Q: Here are the two chains under discussion. The target is the DUF1542 domain-containing protein from Staphylococcus haemolyticus, or perhaps one domain of it: MQPAVVKKDQAKAEIDNVAQAKKAEIDRNSNATEEEKVAAKSKVDEAATTIKQAIDKAVNNSEVDNAIDVGKTAINNIEADNSAKSKAIKHLQELVKQQMTKIEF
The binder is a nanobody of 118 residues, and it starts as: QVQLVQSGGGLVQAGGSLRLSCAASVRLFGLYDVGWYRQAPGKQRELVADINIFSSPNYADSGKGRFTISRDNAKNTVYLQMNRLKPEDTAVYYCHAGPLVNRKSSAWGQGTQVTVSS

In silico complex, binder last:
Amino acid sequence: MQPAVVKKDQAKAEIDNVAQAKKAEIDRNSNATEEEKVAAKSKVDEAATTIKQAIDKAVNNSEVDNAIDVGKTAINNIEADNSAKSKAIKHLQELVKQQMTKIEF
Amino acid sequence: QVQLVQSGGGLVQAGGSLRLSCAASVRLFGLYDVGWYRQAPGKQRELVADINIFSSPNYADSGKGRFTISRDNAKNTVYLQMNRLKPEDTAVYYCHAGPLVNRKSSAWGQGTQVTVSS
């Protein structure tokens, strides 16, 4: 069985790879200003830091895998621009949360 | 697995303030989106506010400008500060925690009554 230290190092490397890929995507966003790109990349870095801290606190492989899944989802949802498309996506996400509440009840 | 224990609430006159707290018994609280919902008699439960794992808040129109959600990941706690309360804010308030990717792990608090008298 591989030691937990090696799995955590691999998980953090995975998060860093996802973060780097997302920052490259942000740089390619022709609808965003340079200020918006810098702000979005800062959010990507904050997300990566948050997830790596959670990986460090994990005590089993399941918790490490969960942190990876949360991290990939959170990082991939970061958008650079404030276009109508991005605002519509956020509105749809809120509607989905409201619908999921009805399903859970 | 996830248990949410609420505190705060009660009776307050219109214009007053209340602070709701919700403490979570989970490992890795920082991986959860957490929020507050409310349900008034005869109405469906509705979102009041939520806050994602990066402490970025989202507010429903009903409380925007009057309510502030915050989280303290060191204490596994989410807060709702409610100012300038109105009688229409009267409801049972529930905290909710759910991970971004796995809704099977979501949980609700026990509910707390907020009553705003005119």
Where on the target does the design work take place?

A: On a mostly helical surface between Lys43 and Phe105 of the target. It mixes charged residues (lysines and glutamates) with small or greasy ones (alanine, valine, isoleucine). The nanobody reaches out with three variable loops, CDR1, CDR2 and CDR3, and residues are numbered straight along each chain. For the starting design, the model can't settle on how the two proteins sit together. Poses and outcomes here are all computed, so experiments might tell a different story.

Q: Start in CDR1, with the starting design as the baseline. What does L31F do?

A: This mutant is less likely to bind, by the model, so the baseline stays. Phe31 is bulkier than Leu31 and aromatic, but neither version gives a trustworthy pose, so no contacts explain the drop.

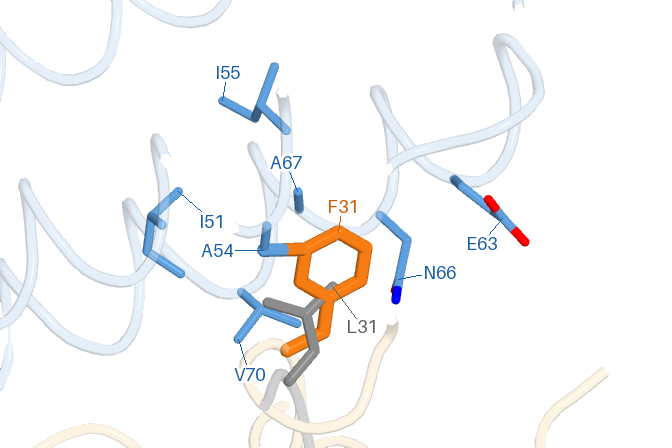
Close-up of L31F, old side chain gray, new one orange, and target residues blue, including Ile51, Ala54, Ala67 and Val70. Here and below, any dashes link polar atoms that lie close in one sampled model; the text goes by what most predictions agree on, which may be fewer bonds.

Q: And L31F+F54Y, which pairs that change with one in CDR2?

A: The modelled interaction again gets weaker than the baseline's, and the mutant is dropped. Tyr54 keeps the aromatic ring of Phe54 and adds a polar hydroxyl. The pose is still unsettled, so the result can't be pinned on either change.

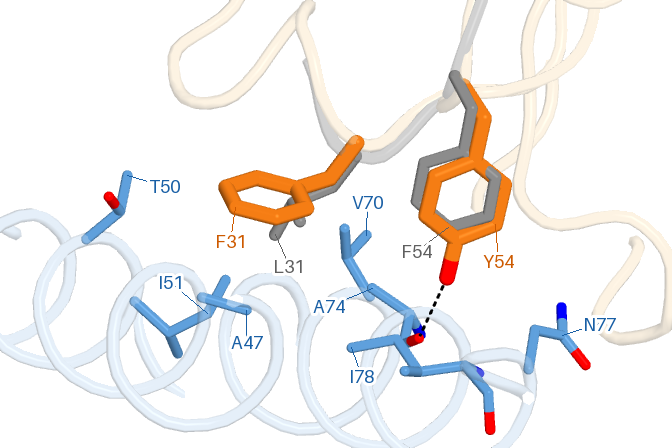
Close-up of L31F+F54Y, with the old binder laid onto the new pose and target residues including Ala47, Ile51, Val70 and Ala74.

Q: What about R103W in CDR3, which swaps a positive charge for a large aromatic ring?

A: It is about as likely to bind as the baseline, by the model, and isn't carried forward. With no reliable pose before or after, the contacts can't say whether residue 103 even meets the target.

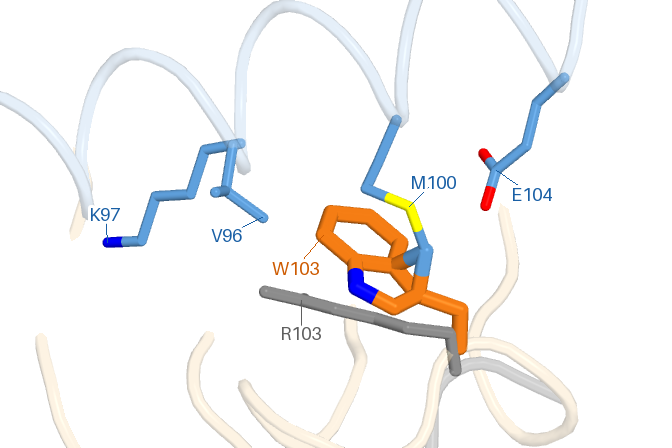
Close-up of R103W, with the target's Val96, Lys97, Met100 and Glu104.

Q: Back in CDR1, G30E replaces a residue that has no side chain with a negatively charged one. How does it fare?

A: It is far more likely to bind, by the model, and becomes the new baseline. A confident pose now appears, with Glu30 forming a salt bridge to the target's Lys57. Glycine has nothing to offer that lysine, so the opposite charges probably account for part of the gain.

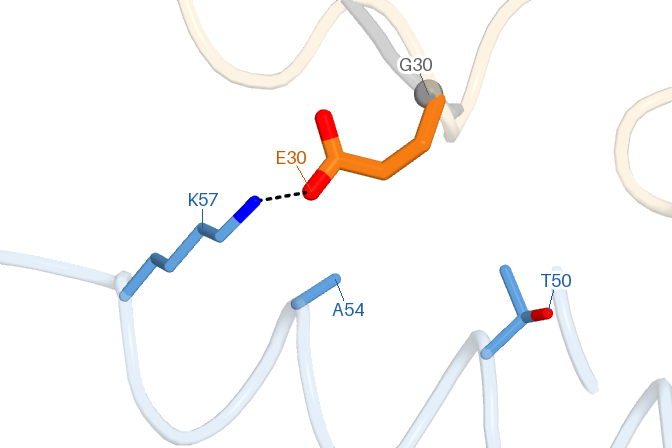
Close-up of G30E, with the target's Thr50, Ala54 and Lys57.

Q: With Glu30 in place, what does S56T in CDR2 change?

A: Almost nothing: the modelled interaction stays about as strong, and the baseline is kept. Neither Ser56 nor Thr56 holds a steady contact with the target, which fits a small change having little effect.

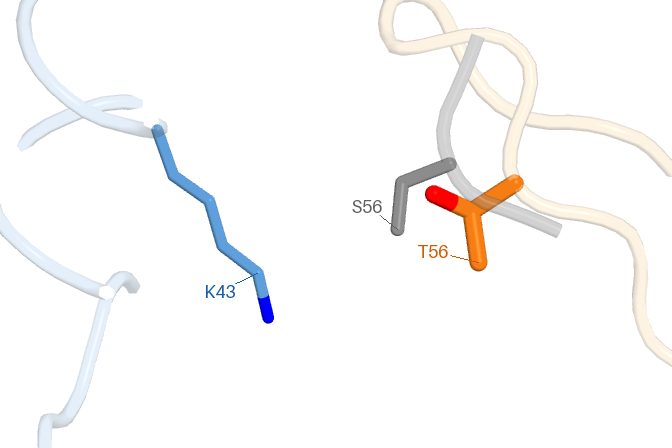
Close-up of S56T, with the target's Lys43.

Q: Then E30A, which keeps a short side chain at position 30 but removes the charge?

A: The mutant is less likely to bind, by the model, so Glu30 stays. Ala30 has no steady contact with the target, and the salt bridge to Lys57 is gone. Nearby, the binder's Ile53 also loses its contact with the target's Ala74. Since this is a single change, it supports the idea that the charged side chain itself matters here.

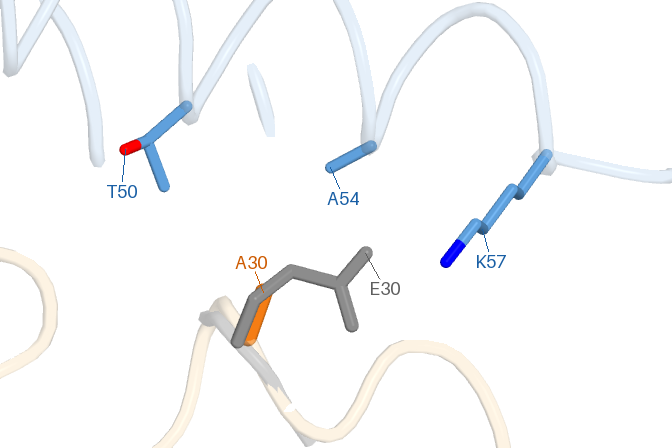
Close-up of E30A, with the target's Thr50, Ala54 and Lys57.

Q: L28P+F54V trims greasy side chains in CDR1 and CDR2 together. What happens?

A: The modelled interaction gets weaker, and the baseline is unchanged. Leu28 rests against the target's Lys57 and Glu63, while Pro28 meets only Ala54. Phe54 covers Ala47 and Ala74, while Val54 touches Glu46 and Ala47. Glu30, Leu31 and Ile53 pick up contacts with Thr50 or Ile51, but Arg27, Leu100 and Val101 each lose one. Smaller side chains may simply cover this surface less well, though the pair can't show which change costs more.

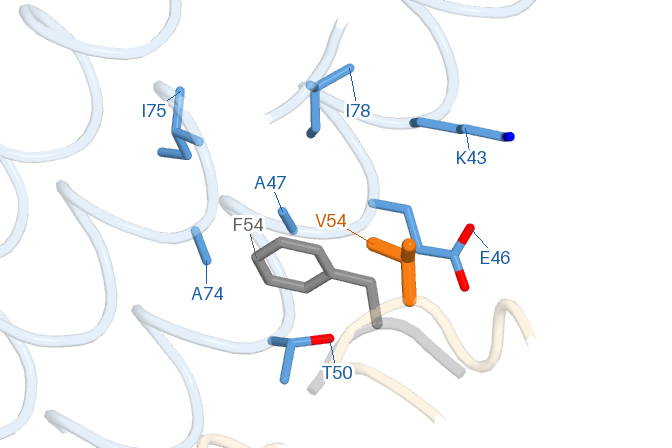
Close-up of F54V from the L28P+F54V mutant, with target residues including Lys43, Glu46, Ala47 and Ala74.

Q: Next is P99H+S105Q, two changes in CDR3 that bring in larger polar side chains.

A: This one is more likely to bind, by the model, and it becomes the baseline. Pro99 and Ser105 have no steady target contacts. His99 makes a hydrogen bond to the target's Asn66, and Gln105 just grazes the same residue. In CDR1, Leu28 and Glu30 also gain contact with Ala54, and Glu30 with Thr50. A polar partner for Asn66 is a plausible reason, and His99 has the clearer contact, but the two changes are never separated.

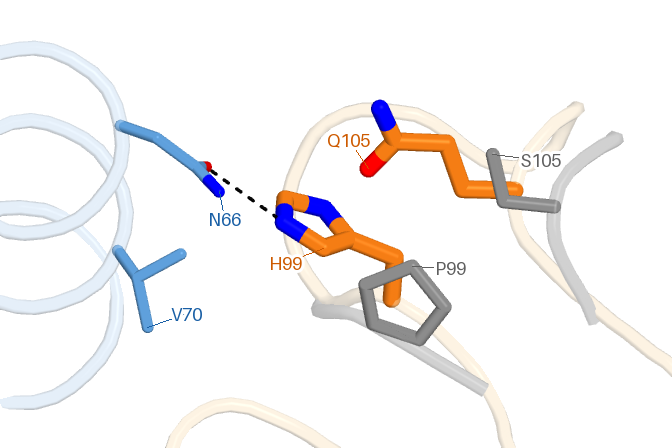
Close-up of P99H+S105Q, with the target's Asn66 and Val70.

Q: F54M replaces the aromatic ring in CDR2 with a long, flexible, nonpolar chain. Does that matter?

A: Yes, the modelled interaction gets stronger, and Met54 is carried forward. Phe54 lies against the target's Ala47, Ala74 and Ile78. Met54 keeps Ala47 and Ile78, gives up Ala74 and adds Lys43 and Glu46. Elsewhere, the binder's Trp108 loses touch with Glu104, apparently at little cost. A long side chain without a ring may suit this mixed patch better than a bulky aromatic one.

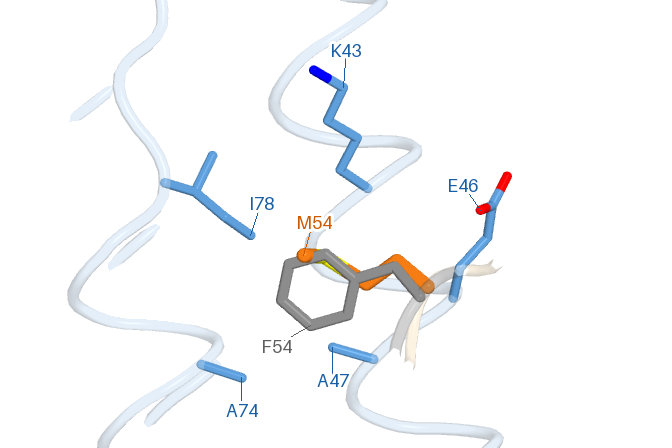
Close-up of F54M, with the target's Lys43, Glu46, Ala47, Ala74 and Ile78.

Q: Now L31P, at a CDR1 position where the baseline still has its original leucine.

A: The mutant is far less likely to bind, by the model, and the baseline stays. Leu31 nestles among the target's Ala54, Ala67 and Val70, whereas Pro31 keeps only Val70. Arg103 and Trp108 lose contacts with Met100 and Thr101. New ones form from Leu28 to Ala58, and from Tyr37 and His96 to Met100, but they don't make up for it. Proline's smaller side chain probably leaves this greasy patch poorly covered.

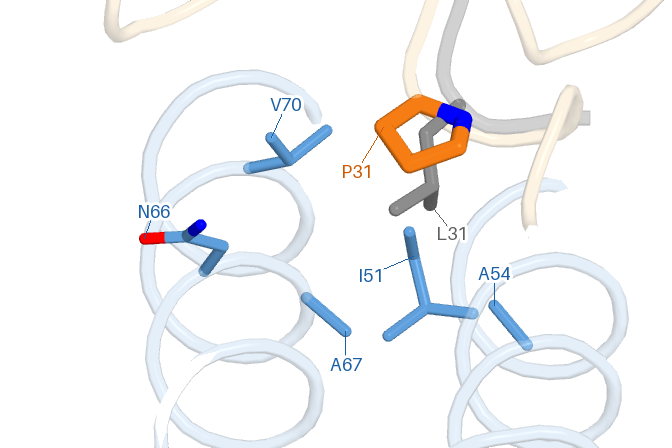
Close-up of L31P, with the target's Ile51, Ala54, Asn66, Ala67 and Val70.

Q: Does S56T behave differently on this newer baseline?

A: No, the modelled interaction holds about level, and Ser56 is kept. Both serine and threonine only brush the target's Lys43, so the extra methyl group seems to find little to do.

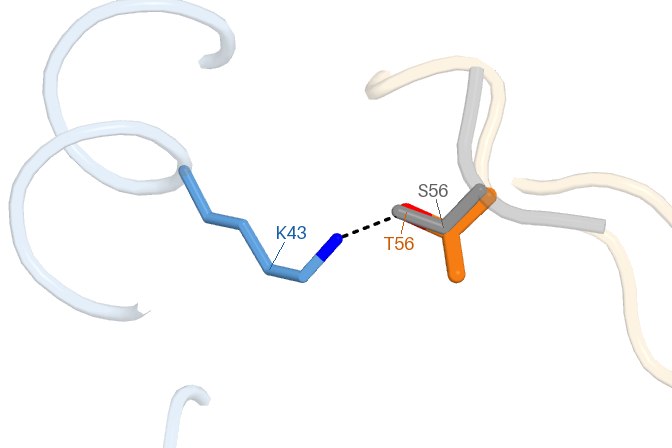
Close-up of S56T on the newer baseline, with the target's Lys43.

Q: And S56I, which puts a larger, fully nonpolar side chain there?

A: It is about as likely to bind, by the model, so the baseline doesn't change. Ile56 does make firmer contact with Lys43 than Ser56 does. At the same time, Arg27 loses its contact with the target's Glu63, and Arg103 loses Met100. The local gain may be offset by those losses.

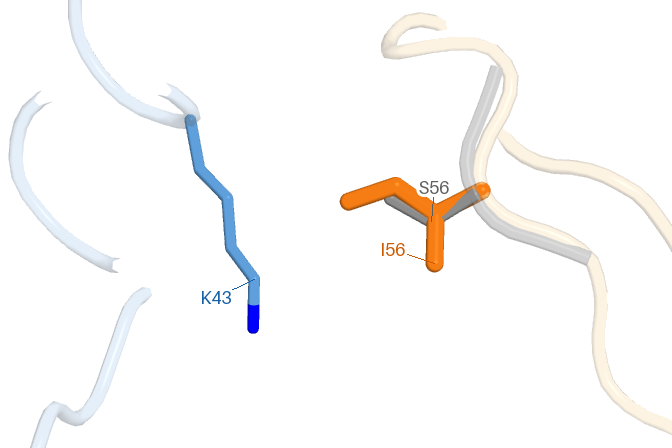
Close-up of S56I, with the target's Lys43.

Q: D33Y+D50G removes two negative charges, one in CDR1 and one in CDR2. What is the result?

A: The mutant is less likely to bind, by the model, and both aspartates stay. In the baseline, Asp33 and Asp50 each form a salt bridge with the target's Lys97, although Asp50 also sits near the like-charged Glu94. Tyr33 and Gly50 have no steady contacts, the whole pose shifts, and Trp108 loses Thr101. Leaving Lys97 without a negative partner is a likely cause, but the pair doesn't show how much each aspartate contributes.

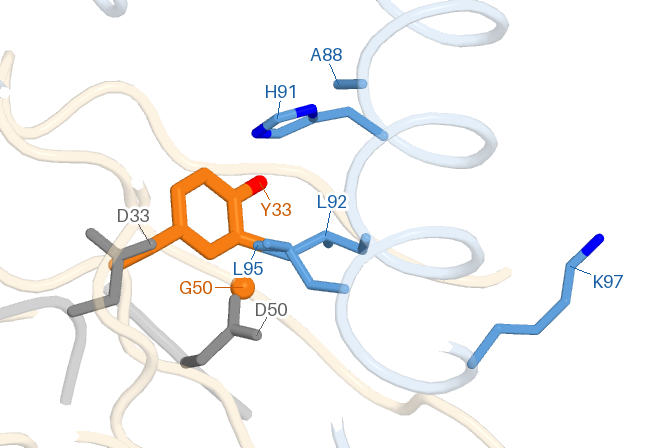
Close-up of D33Y+D50G, with target residues including His91, Leu92, Leu95 and Lys97.

Q: What of I53L in CDR2, a swap between two greasy side chains of similar size?

A: The modelled interaction is about as strong as before, and Ile53 stays. The backbone at position 53 keeps its hydrogen bond to the target's Thr50 with either residue. Leu53 still meets Ala74 and adds side-chain contact with Ala47 and Thr50. With size and polarity so alike, a near tie is unsurprising.

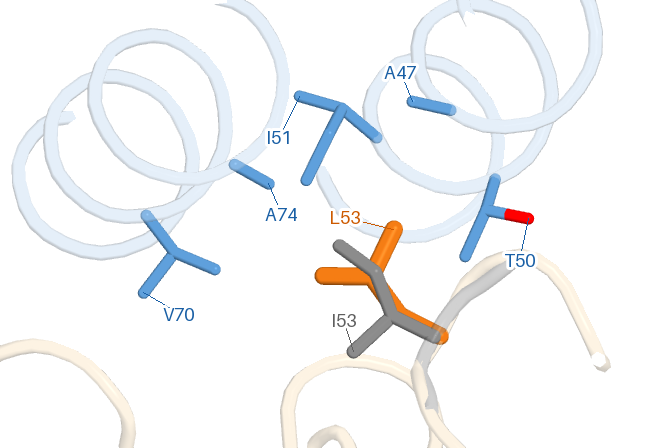
Close-up of I53L, with the target's Ala47, Thr50, Ile51, Val70 and Ala74.

Q: D50E keeps the negative charge in CDR2 but makes the side chain longer. Does the length help?

A: Not noticeably: the mutant is about as likely to bind, by the model, and isn't carried forward. Glu50 keeps the salt bridge with Lys97, and the close approach to Glu94 is no longer seen. The binder's Arg103 also gains a salt bridge with the target's Glu104. Keeping the charge seems to be enough to hold the prediction level, while the extra contact brings no clear benefit.

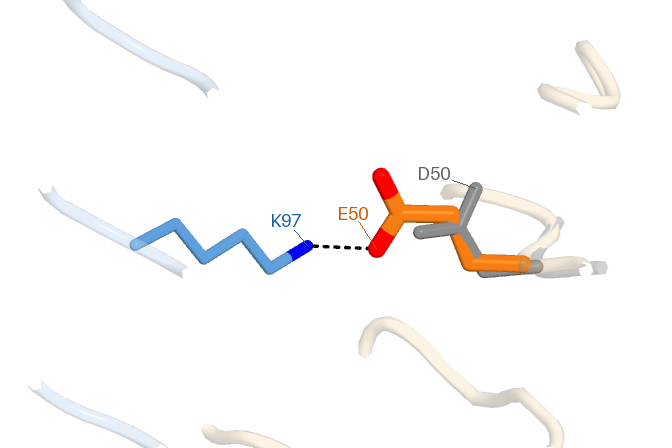
Close-up of D50E, with the target's Lys97.

Q: And D50P+S106K, which removes that charge from CDR2 and adds a positive one in CDR3?

A: The modelled interaction gets weaker, and the baseline stands. Pro50 loses the salt bridge with Lys97 and only skims Glu94. Lys106 does gain a salt bridge with the target's Glu104, which Ser106 merely brushes, and Leu31 gains contact with Asn66. But His99 loses its hydrogen bond to Asn66, and Arg103 loses Met100. The new charge pair apparently doesn't compensate for what is lost, though the two changes can't be judged apart.

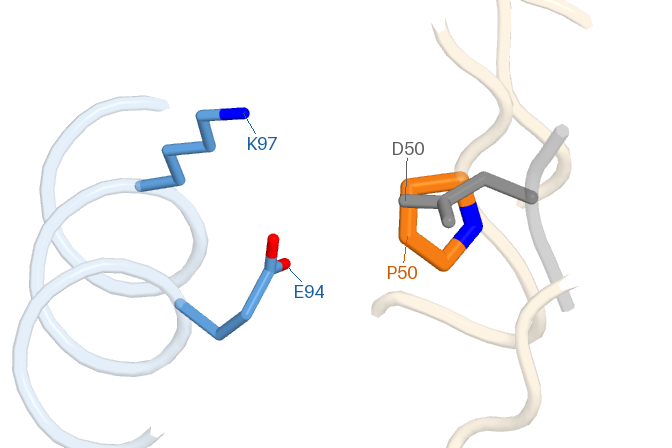
Close-up of D50P from the D50P+S106K mutant, with the target's Glu94 and Lys97.

Q: Which design comes out best overall?

A: The one carrying G30E, P99H, S105Q and F54M, which the model rates far more likely to bind than the starting design: QVQLVQSGGGLVQAGGSLRLSCAASVRLFELYDVGWYRQAPGKQRELVADINIMSSPNYADSGKGRFTISRDNAKNTVYLQMNRLKPEDTAVYYCHAGHLVNRKQSAWGQGTQVTVSS

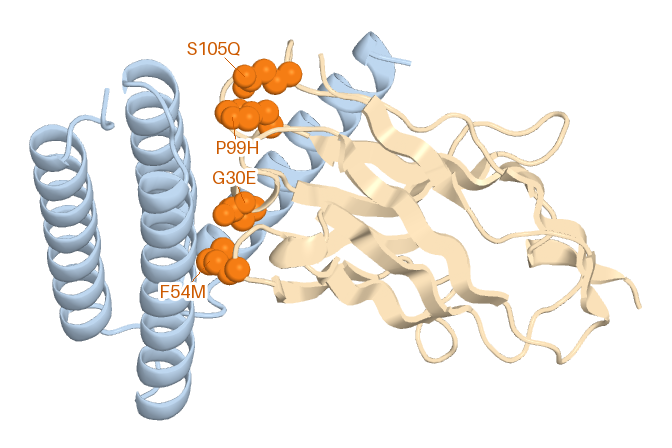
The whole final complex, target pale blue and binder pale orange, with the side chains that differ from the start shown as orange spheres.

Q: So what does this target want from a binder?

A: The predictions favor matching its lysines with negative charge. At position 30, glutamate facing Lys57 does better than either glycine or alanine. At positions 33 and 50, acidic side chains face Lys97. Aspartate and glutamate do equally well at 50, and both mutants that remove the charge there are predicted to be weaker, though each carries a second change.

The greasy contacts call for a good fit. Leucine is favored at 31, against Ala54, Ala67 and Val70: proline is much worse, and phenylalanine also loses ground, though without a pose to explain it. At 54, methionine beats phenylalanine across Lys43, Glu46, Ala47 and Ile78, while tyrosine and valine appear only in weaker pairs. Position 53 accepts isoleucine or leucine. Leu28 is best kept, with the doubt that proline is tried there only alongside F54V.

In CDR3, a polar side chain at 99 that can reach Asn66 looks useful, although His99 arrives together with Gln105. Position 56 tolerates serine, threonine or isoleucine, so it offers little leverage. Arg27, His96, Leu100, Val101 and Trp108 also line the predicted interface, but no change tests them directly.

What to avoid, then, is stripping the acids that face Lys57 and Lys97, putting proline at 31, or counting on one new contact to repay several lost ones.